Substitutions in a nanobody against a lipoprotein

The target was a lipoprotein, or possibly one domain of it: MINKTLLAALSVCVISLSGCSSQFEKGMKQGCMNNGGSRSFCSCFYDKMEAHYGEEKLTAIGMMQVKMPEDFEEVSFQSGQQCVHKL

The starting nanobody, numbered straight along its chain and not by an antibody scheme, was: QVQLVESGGGLVQAGGSLRLSCAASGNINGIRIMGWYRQTPGSQRELVATISVFADPDAGNTNYVDSVKGRFTISGDNAKNTVYLQMSSLKPEDTAVYYCNLLMFQGPNGFFAFYWGQGTQVTVSS

Predicted complex (target, then binder):
Amino acid sequence: MINKTLLAALSVCVISLSGCSSQFEKGMKQGCMNNGGSRSFCSCFYDKMEAHYGEEKLTAIGMMQVKMPEDFEEVSFQSGQQCVHKL
Amino acid sequence: QVQLVESGGGLVQAGGSLRLSCAASGNINGIRIMGWYRQTPGSQRELVATISVFADPDAGNTNYVDSVKGRFTISGDNAKNTVYLQMSSLKPEDTAVYYCNLLMFQGPNGFFAFYWGQGTQVTVSS
């Protein structure tokens, strides 16, 4: 049975991309850390990705609401490369 | 899975040279960065040098921290999945445990996989 609080949180994400951006940022950083990245690296990586695409577009990409940009792999690798000193 | 094995550490006098090796084994594919990091007790781990595979020539293939530029050279042998750190003109402040790292791009689900070696001790006596 789905919890009413969980349903309300999902509804907020559908209605407002600003709320979805906060949850997406947390999820992206946590996924990065789960794969072995440091907190510093994963924060740096998110910030570089956000700086390139902007918060709204990055969130929309991550939530599959827009097409994956053609440069996504290159930008992701270059962003990670810029953060290796944080490992 | 990927495993990294460092070798080549040891004791050397100031002004001497050492060559570190890091052999990677396992399924290693795609775009990746290998690098050397070092750490002394009580300090944060510090980047020393990186080498990128399939990097844009304009973005540079290698990178170094300022304190080792001109003294250390990172190089790779892709056929052996091995990177090397040639260390010359060694100083006592280069004394540390040196760790090899592999950052491998996995795609949009999870982005990266990260692997660390066990470390190799480098001791530079004055």
């Amino acid at each position: 049975m789905i919890n009413k609080t969980l349903l309300a949180a999902l509804s907020v994400c559908v209605i407002s991309l600003s709320g979805c951006s906060s949850q997406f940022e947390k999820g992206m950083k946590q996924g990065c850390m789960n794969n072995g990245g440091s907190r510093s690296f994963c924060s740096c990586f998110y910030d570089k990705m956000e700086a390139h695409y902007g918060e709204e577009k990055l969130t929309a990409i991550g939530m599959m609401q827009v097409k994956m940009p053609e440069d996504f792999e290159e930008v992701s690798f270059q962003s990670g490369q810029q953060c290796v000193h944080k490992l | 899975q990927v495993q990294l094995v460092e070798s080549g550490g040891g004791l050397v006098q100031a002004g001497g040279s050492l060559r570190l090796s890091c052999a990677a084994s396992g399924n290693i594919n795609g775009i990746r960065i290998m690098g050397w990091y070092r750490q002394t007790p009580g300090s944060q781990r510090e980047l020393v040098a990186t080498i990128s595979v399939f990097a844009d020539p304009d973005a540079g293939n290698t990178n170094y921290v300022d304190s080792v530029k001109g003294r250390f050279t990172i190089s790779g042998d892709n056929a052996k999945n091995t990177v090397y750190l040639q260390m010359s003109s060694l100083k006592p402040e280069d004394t540390a445990v040196y760790y090899c790292n592999l950052l491998m791009f996995q795609g949009p689900n999870g982005f990266f996989a990260f692997y660390w070696g066990q470390g190799t001790q480098v001791t530079v006596s004055s």

Every structure and every effect on binding described here was computed by a prediction model, and none was measured.

Round one made F105L and F114I, both in CDR3, and predicted binding improved. L105 kept the old phenylalanine's contact with target E73 but let go of S76. I114 stayed against target G36, F41 and L87 and added a backbone-to-backbone hydrogen bond with N35. A smaller side chain may have let the two backbones meet, though neither substitution was tested alone. This design became the incumbent, the best so far.

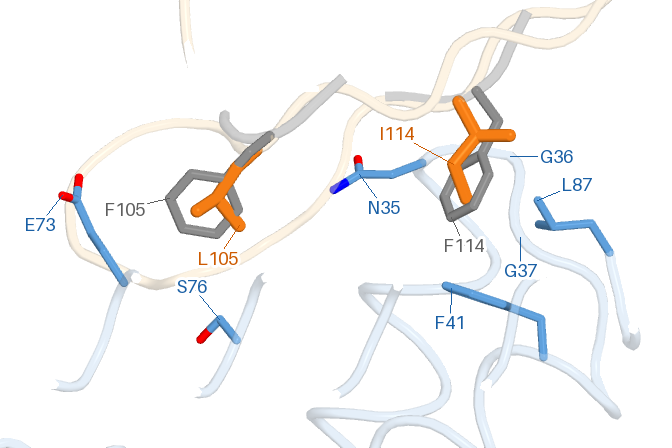
F114I and F105L near target N35, F41, E73 and L87, with old side chains gray, new ones orange and target residues blue. The close-ups each come from a single predicted structure, whose polar contacts are dashed; only those that persist from model to model count as bonds in the text.

In round two, the computed effect of I31K, G110Y and F111L was favorable. In CDR1, K31 still touched target F77 and formed a salt bridge with E74, which isoleucine could not do. In CDR3, G110 had only grazed the target, whereas Y110 lay against its M68, F72 and E73 and made a backbone hydrogen bond to S76. L111 loosened the hold on target M28. The charge pair and the added aromatic surface plausibly outweighed that loss, and all three substitutions were carried forward.

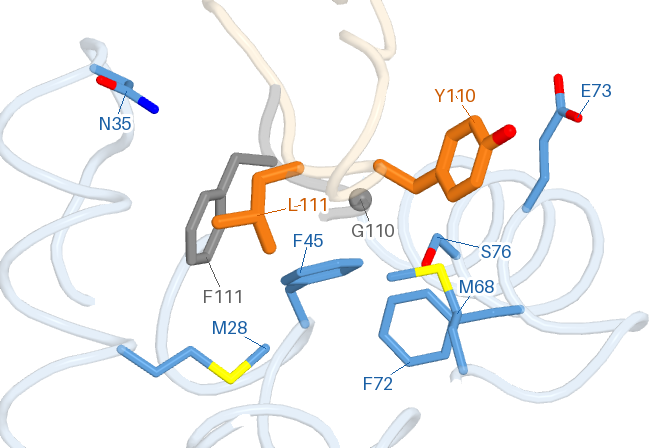
G110Y and F111L beside target M28, M68, F72, E73 and S76.

With L103M and F112P introduced into CDR3 in round three, predicted affinity rose. M103 left target F41 for F77, G80 and V84. P112 kept the backbone hydrogen bond to target N35 and settled against F41 and F45, giving up S76, F77 and G80. The two residues had roughly traded patches, and proline may also have stiffened the loop in a useful shape. This became the new incumbent.

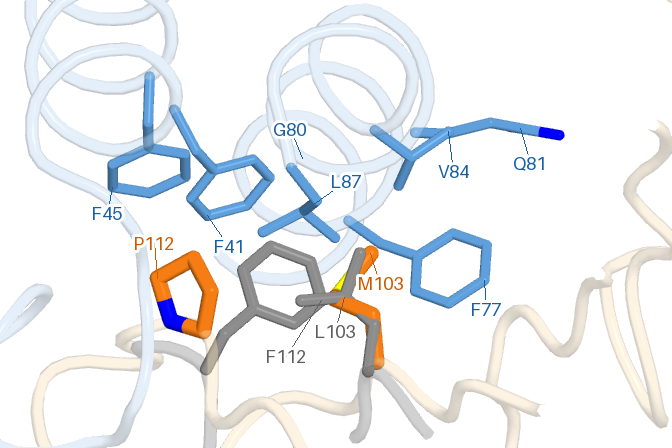
F112P and L103M among target F41, F45, F77, G80 and V84.

In round four, Y110V, L111I and I114K within CDR3 were predicted to disfavor binding. V110 held target F72 but lost M68 and E73, while I111 added F45. K114 hydrogen-bonded to the backbone of target K86 and L87, at the cost of nonpolar contact with G36 and L87. The new polar bonds apparently did not repay the lost packing, and the incumbent stayed.

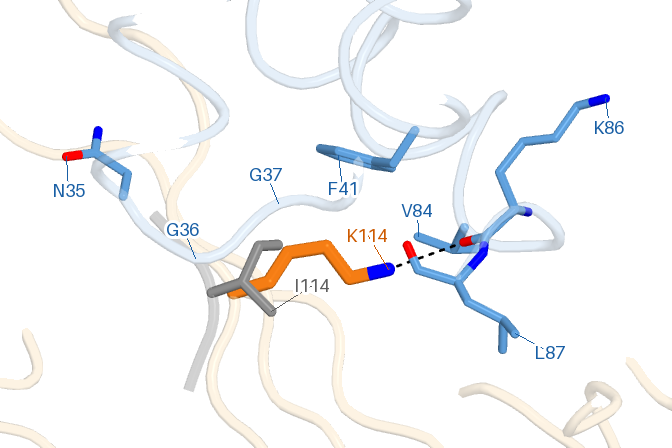
I114K near target N35, G36, F41, K86 and L87.

If I33V and A55M were made, as in round five, binding was expected to be comparable. In CDR1, V33 kept isoleucine's contacts with target F77 and Q81 and added V84, so either branched side chain seemed to fit. Position 55, in CDR2, had no lasting contact before or after. Neither substitution was kept.

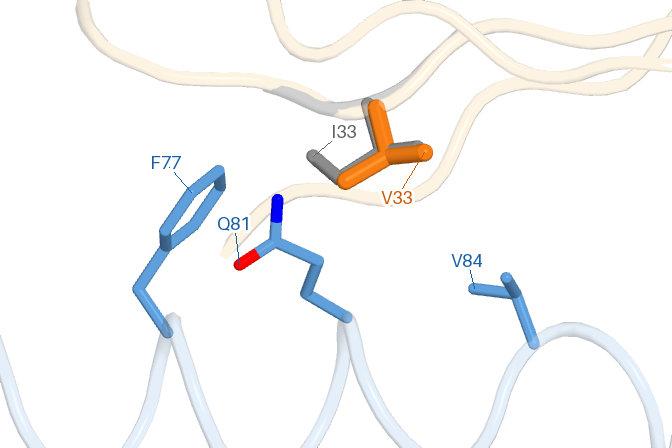
I33V beside target F77, Q81 and V84.

The modelled effect of N109S and L111I in round six was neutral. Binder position 109 only brushed the target as either residue. I111 exchanged leucine's contact with target G31 for M28 and C32, apparently an even trade along the same helix. The incumbent stood.

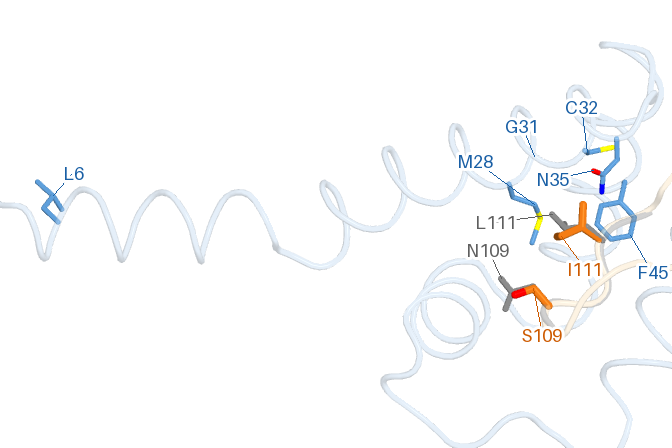
L111I and N109S with target L6, M28, G31 and C32.

With P108Q and P112E introduced in round seven, predicted affinity fell sharply. Binder position 108 remained marginal, and E112 retained proline's contacts with target N35, F41 and F45, so the direct contacts explain little, although M103 slipped off target F77. A charge beside two aromatic rings, or a floppier loop without its prolines, may have been responsible. The pair was discarded.

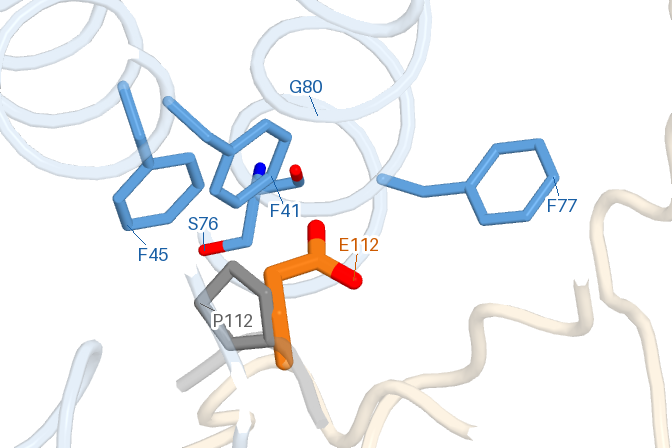
P112E near target F41, F45 and S76.

Round eight's N109Q, Y110P and I114H in CDR3 were predicted to weaken binding. Q109 stayed at the fringe, and H114 reproduced isoleucine's contacts. P110 kept target F72 and E73 and gained a backbone hydrogen bond to S76, but fell short of M68. That shorter reach was a possible cause, as was the more polar residue at 114. The incumbent was unchanged.

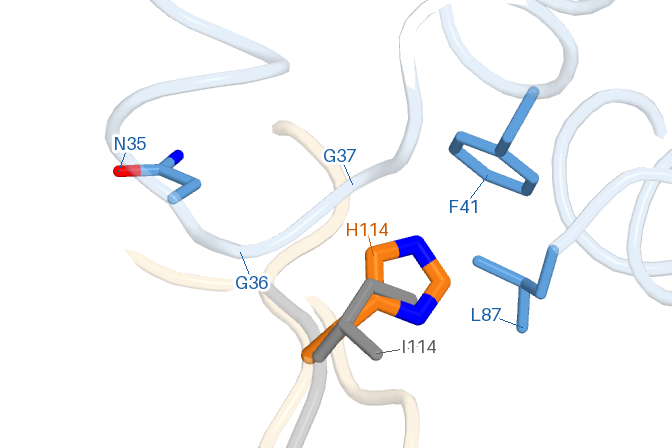
I114H against target N35, G36, G37, F41 and L87.

If Y110W and P112G were made, as in round nine, binding was likely to be far poorer. W110 abandoned tyrosine's site for target F24, M28, M49 and L58. G112 kept the hydrogen bond to target N35 but had no side chain for F41 and F45. The loop seemed to have rearranged, with tryptophan's new hydrophobic contacts failing to compensate. Both were dropped.

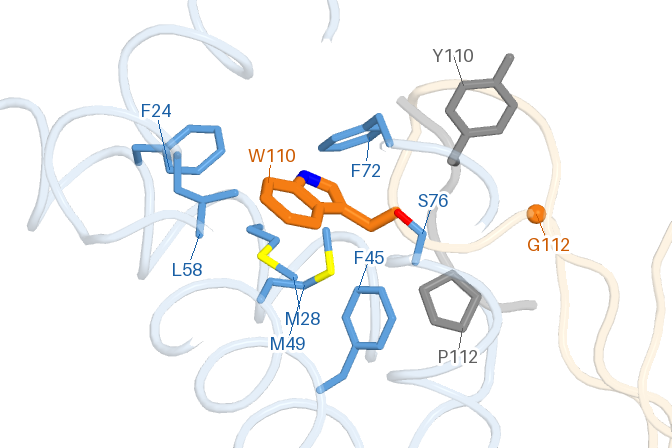
Y110W and P112G with target F24, M28, F45, M49, L58 and F72.

The predicted effect of I33V, D56E and M103L in round ten was neutral, and the incumbent remained. V33 matched isoleucine's contacts, and position 56 in CDR2 stayed off the target. L103 held target F77 and G80 and took F41 in place of V84. That leucine served about as well hinted that round three owed more to its proline than to its methionine.

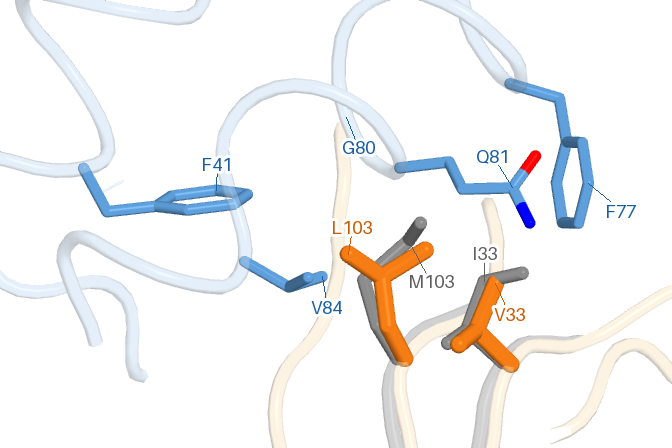
M103L and I33V among target F41, F77, G80, Q81 and V84.

With R32Y and Y110G introduced in round eleven, computed affinity fell. In CDR1, R32 had merely skimmed target F77, and Y32 made no stable contact. G110 gave up target M68, F72 and E73 altogether. Losing the ring at 110 was the likelier cause, in keeping with round two, and neither substitution was retained.

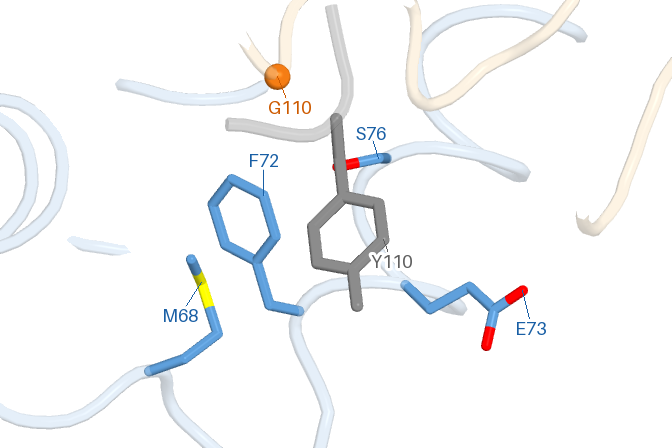
Y110G beside target M68, F72, E73 and S76.

In round twelve, R32E, L111G and P112G were predicted to disfavor binding strongly. E32 was as peripheral as the arginine. G111 lost target G31, and G112 lost F41, F45 and even the hydrogen bond to N35. Adjacent glycines removed nonpolar surface and probably left CDR3 too flexible to sit in place. The incumbent held.

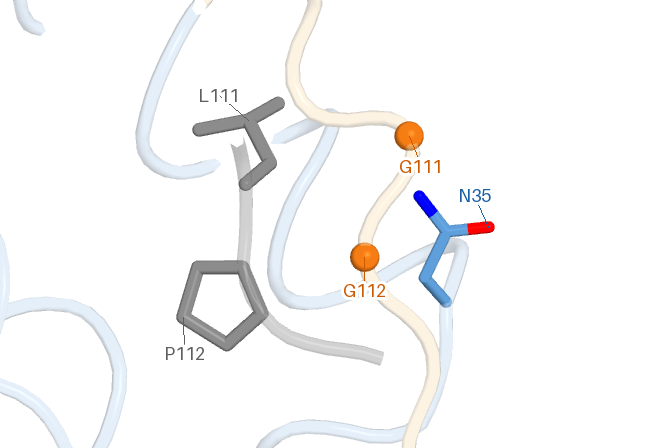
L111G and P112G near target N35, with the old binder laid onto the new pose.

If D56I, P112G and A113T were made, as in round thirteen, much poorer binding was expected. I56 stayed clear of the target. G112 again lost target F41 and F45, and T113 sat more loosely on N35 than alanine had. Y110, though unchanged, came away from target M68 and F72, suggesting that the disturbance spread along the loop. The design was set aside.

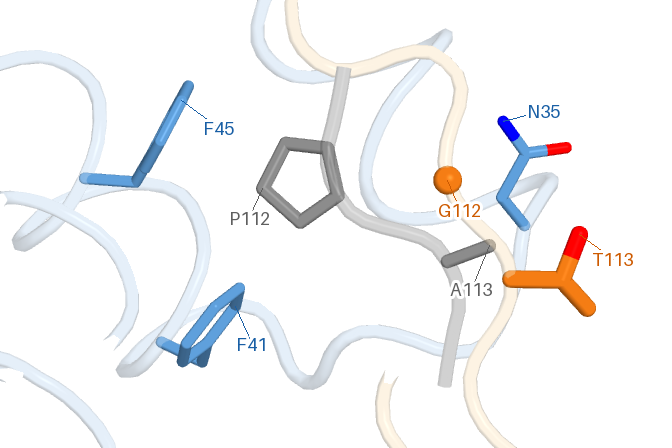
P112G and A113T near target N35, F41 and F45.

The modelled effect of L105R and I114L in round fourteen was detrimental. R105 gained a salt bridge with target E74, already the partner of binder K31, and lost S76. L114 still touched target G36, F41 and L87, but the hydrogen bonds to N35 from both 114 and P112 disappeared. Those bonds may have been worth more than another charge pair, so the incumbent stayed.

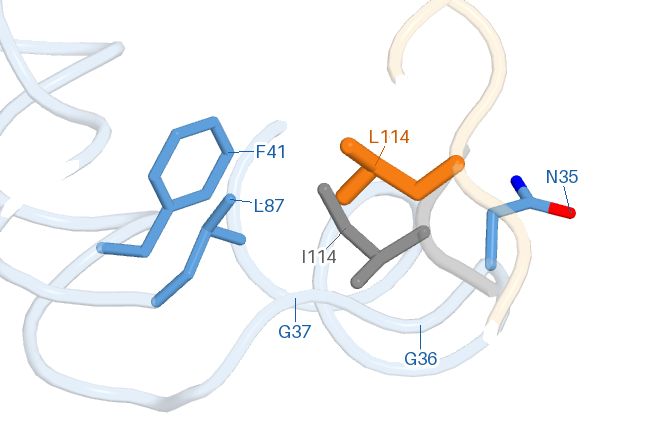
I114L beside target N35, G36, F41 and L87.

With P108L, Y110I and A113V introduced in round fifteen, predicted affinity fell. L108 lost proline's faint touch on the target, and V113 met target N35 as alanine had. I110, like valine earlier, reached target F72 but neither M68 nor E73, suggesting that hydrophobicity was not enough without tyrosine's shape. None was kept.

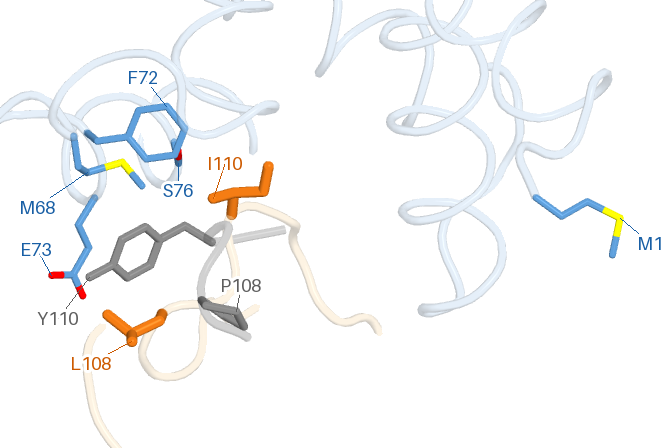
Y110I and P108L with target M1, M68, F72 and E73.

Round sixteen's Y110K and P112F within CDR3 were predicted to weaken binding. K110 formed a salt bridge with target E73 but left M68 and F72. F112 returned to its former site on target F45, S76, F77 and G80, and binder M103 lost F77. The salt bridge seemed a poor exchange for the ring, though the missing proline could also have been to blame. The incumbent stood.

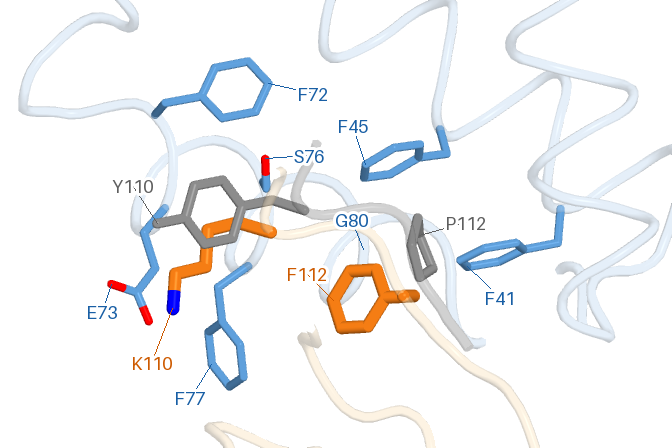
P112F and Y110K among target F45, F72, E73, S76, F77 and G80.

If K31R, N109S and P112Q were made, as in round seventeen, binding was likely to be far poorer. R31 preserved the salt bridge with target E74, and S109 remained marginal. Q112 kept proline's contacts and added a hydrogen bond to the backbone of target S76, so its contacts did not explain the drop. As with glutamate, polarity or lost rigidity at 112 was a plausible reason, and the design was dropped.

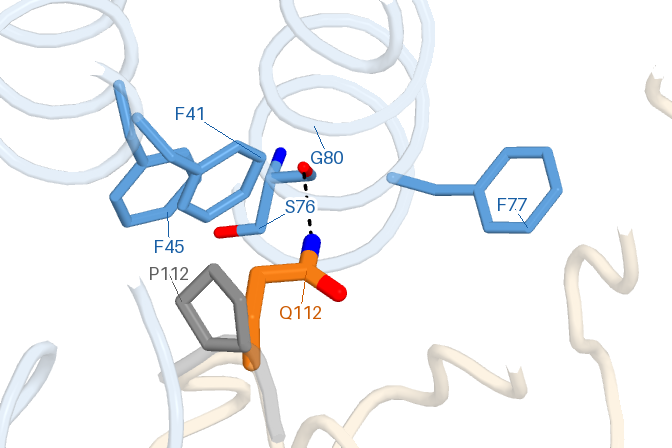
P112Q near target F41, F45 and S76.

The best design overall came from round three, carried F105L, F114I, I31K, G110Y, F111L, L103M and F112P, and was predicted to bind far better than the start, with a confidently modelled interface: QVQLVESGGGLVQAGGSLRLSCAASGNINGKRIMGWYRQTPGSQRELVATISVFADPDAGNTNYVDSVKGRFTISGDNAKNTVYLQMSSLKPEDTAVYYCNLMMLQGPNYLPAIYWGQGTQVTVSS

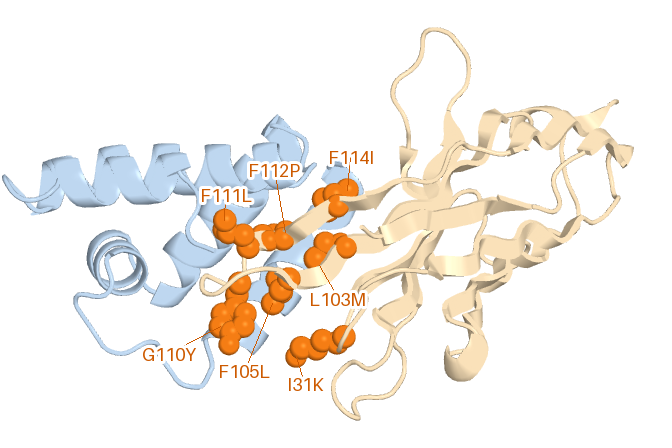
The final complex, with the target pale blue, the binder pale orange and side chains that differ from the start as orange spheres.

The predictions favored a binder that laid a firm, largely nonpolar CDR3 across the target's helices. They preferred tyrosine at 110 to span target M68, F72 and E73, proline at 112 against F41 and F45, and isoleucine at 114 against F41 and L87, with the backbones of 112 and 114 bonded to N35. Medium-sized hydrophobic side chains suited binder positions 33, 103, 105 and 111, and lysine at 31 paired with target E74. Binder Y37, L47, S52 and W116, never varied, held the target's end from Q81 to L87, while positions 55, 56 and 109 offered little.

Since substitutions always came in groups, these preferences were inferences. The predictions argued most strongly against glycine, glutamate or glutamine at 112, which accompanied every large loss. They also argued against replacing Y110, and against buying a new salt bridge or hydrogen bond at the price of existing packing or the backbone bonds to target N35.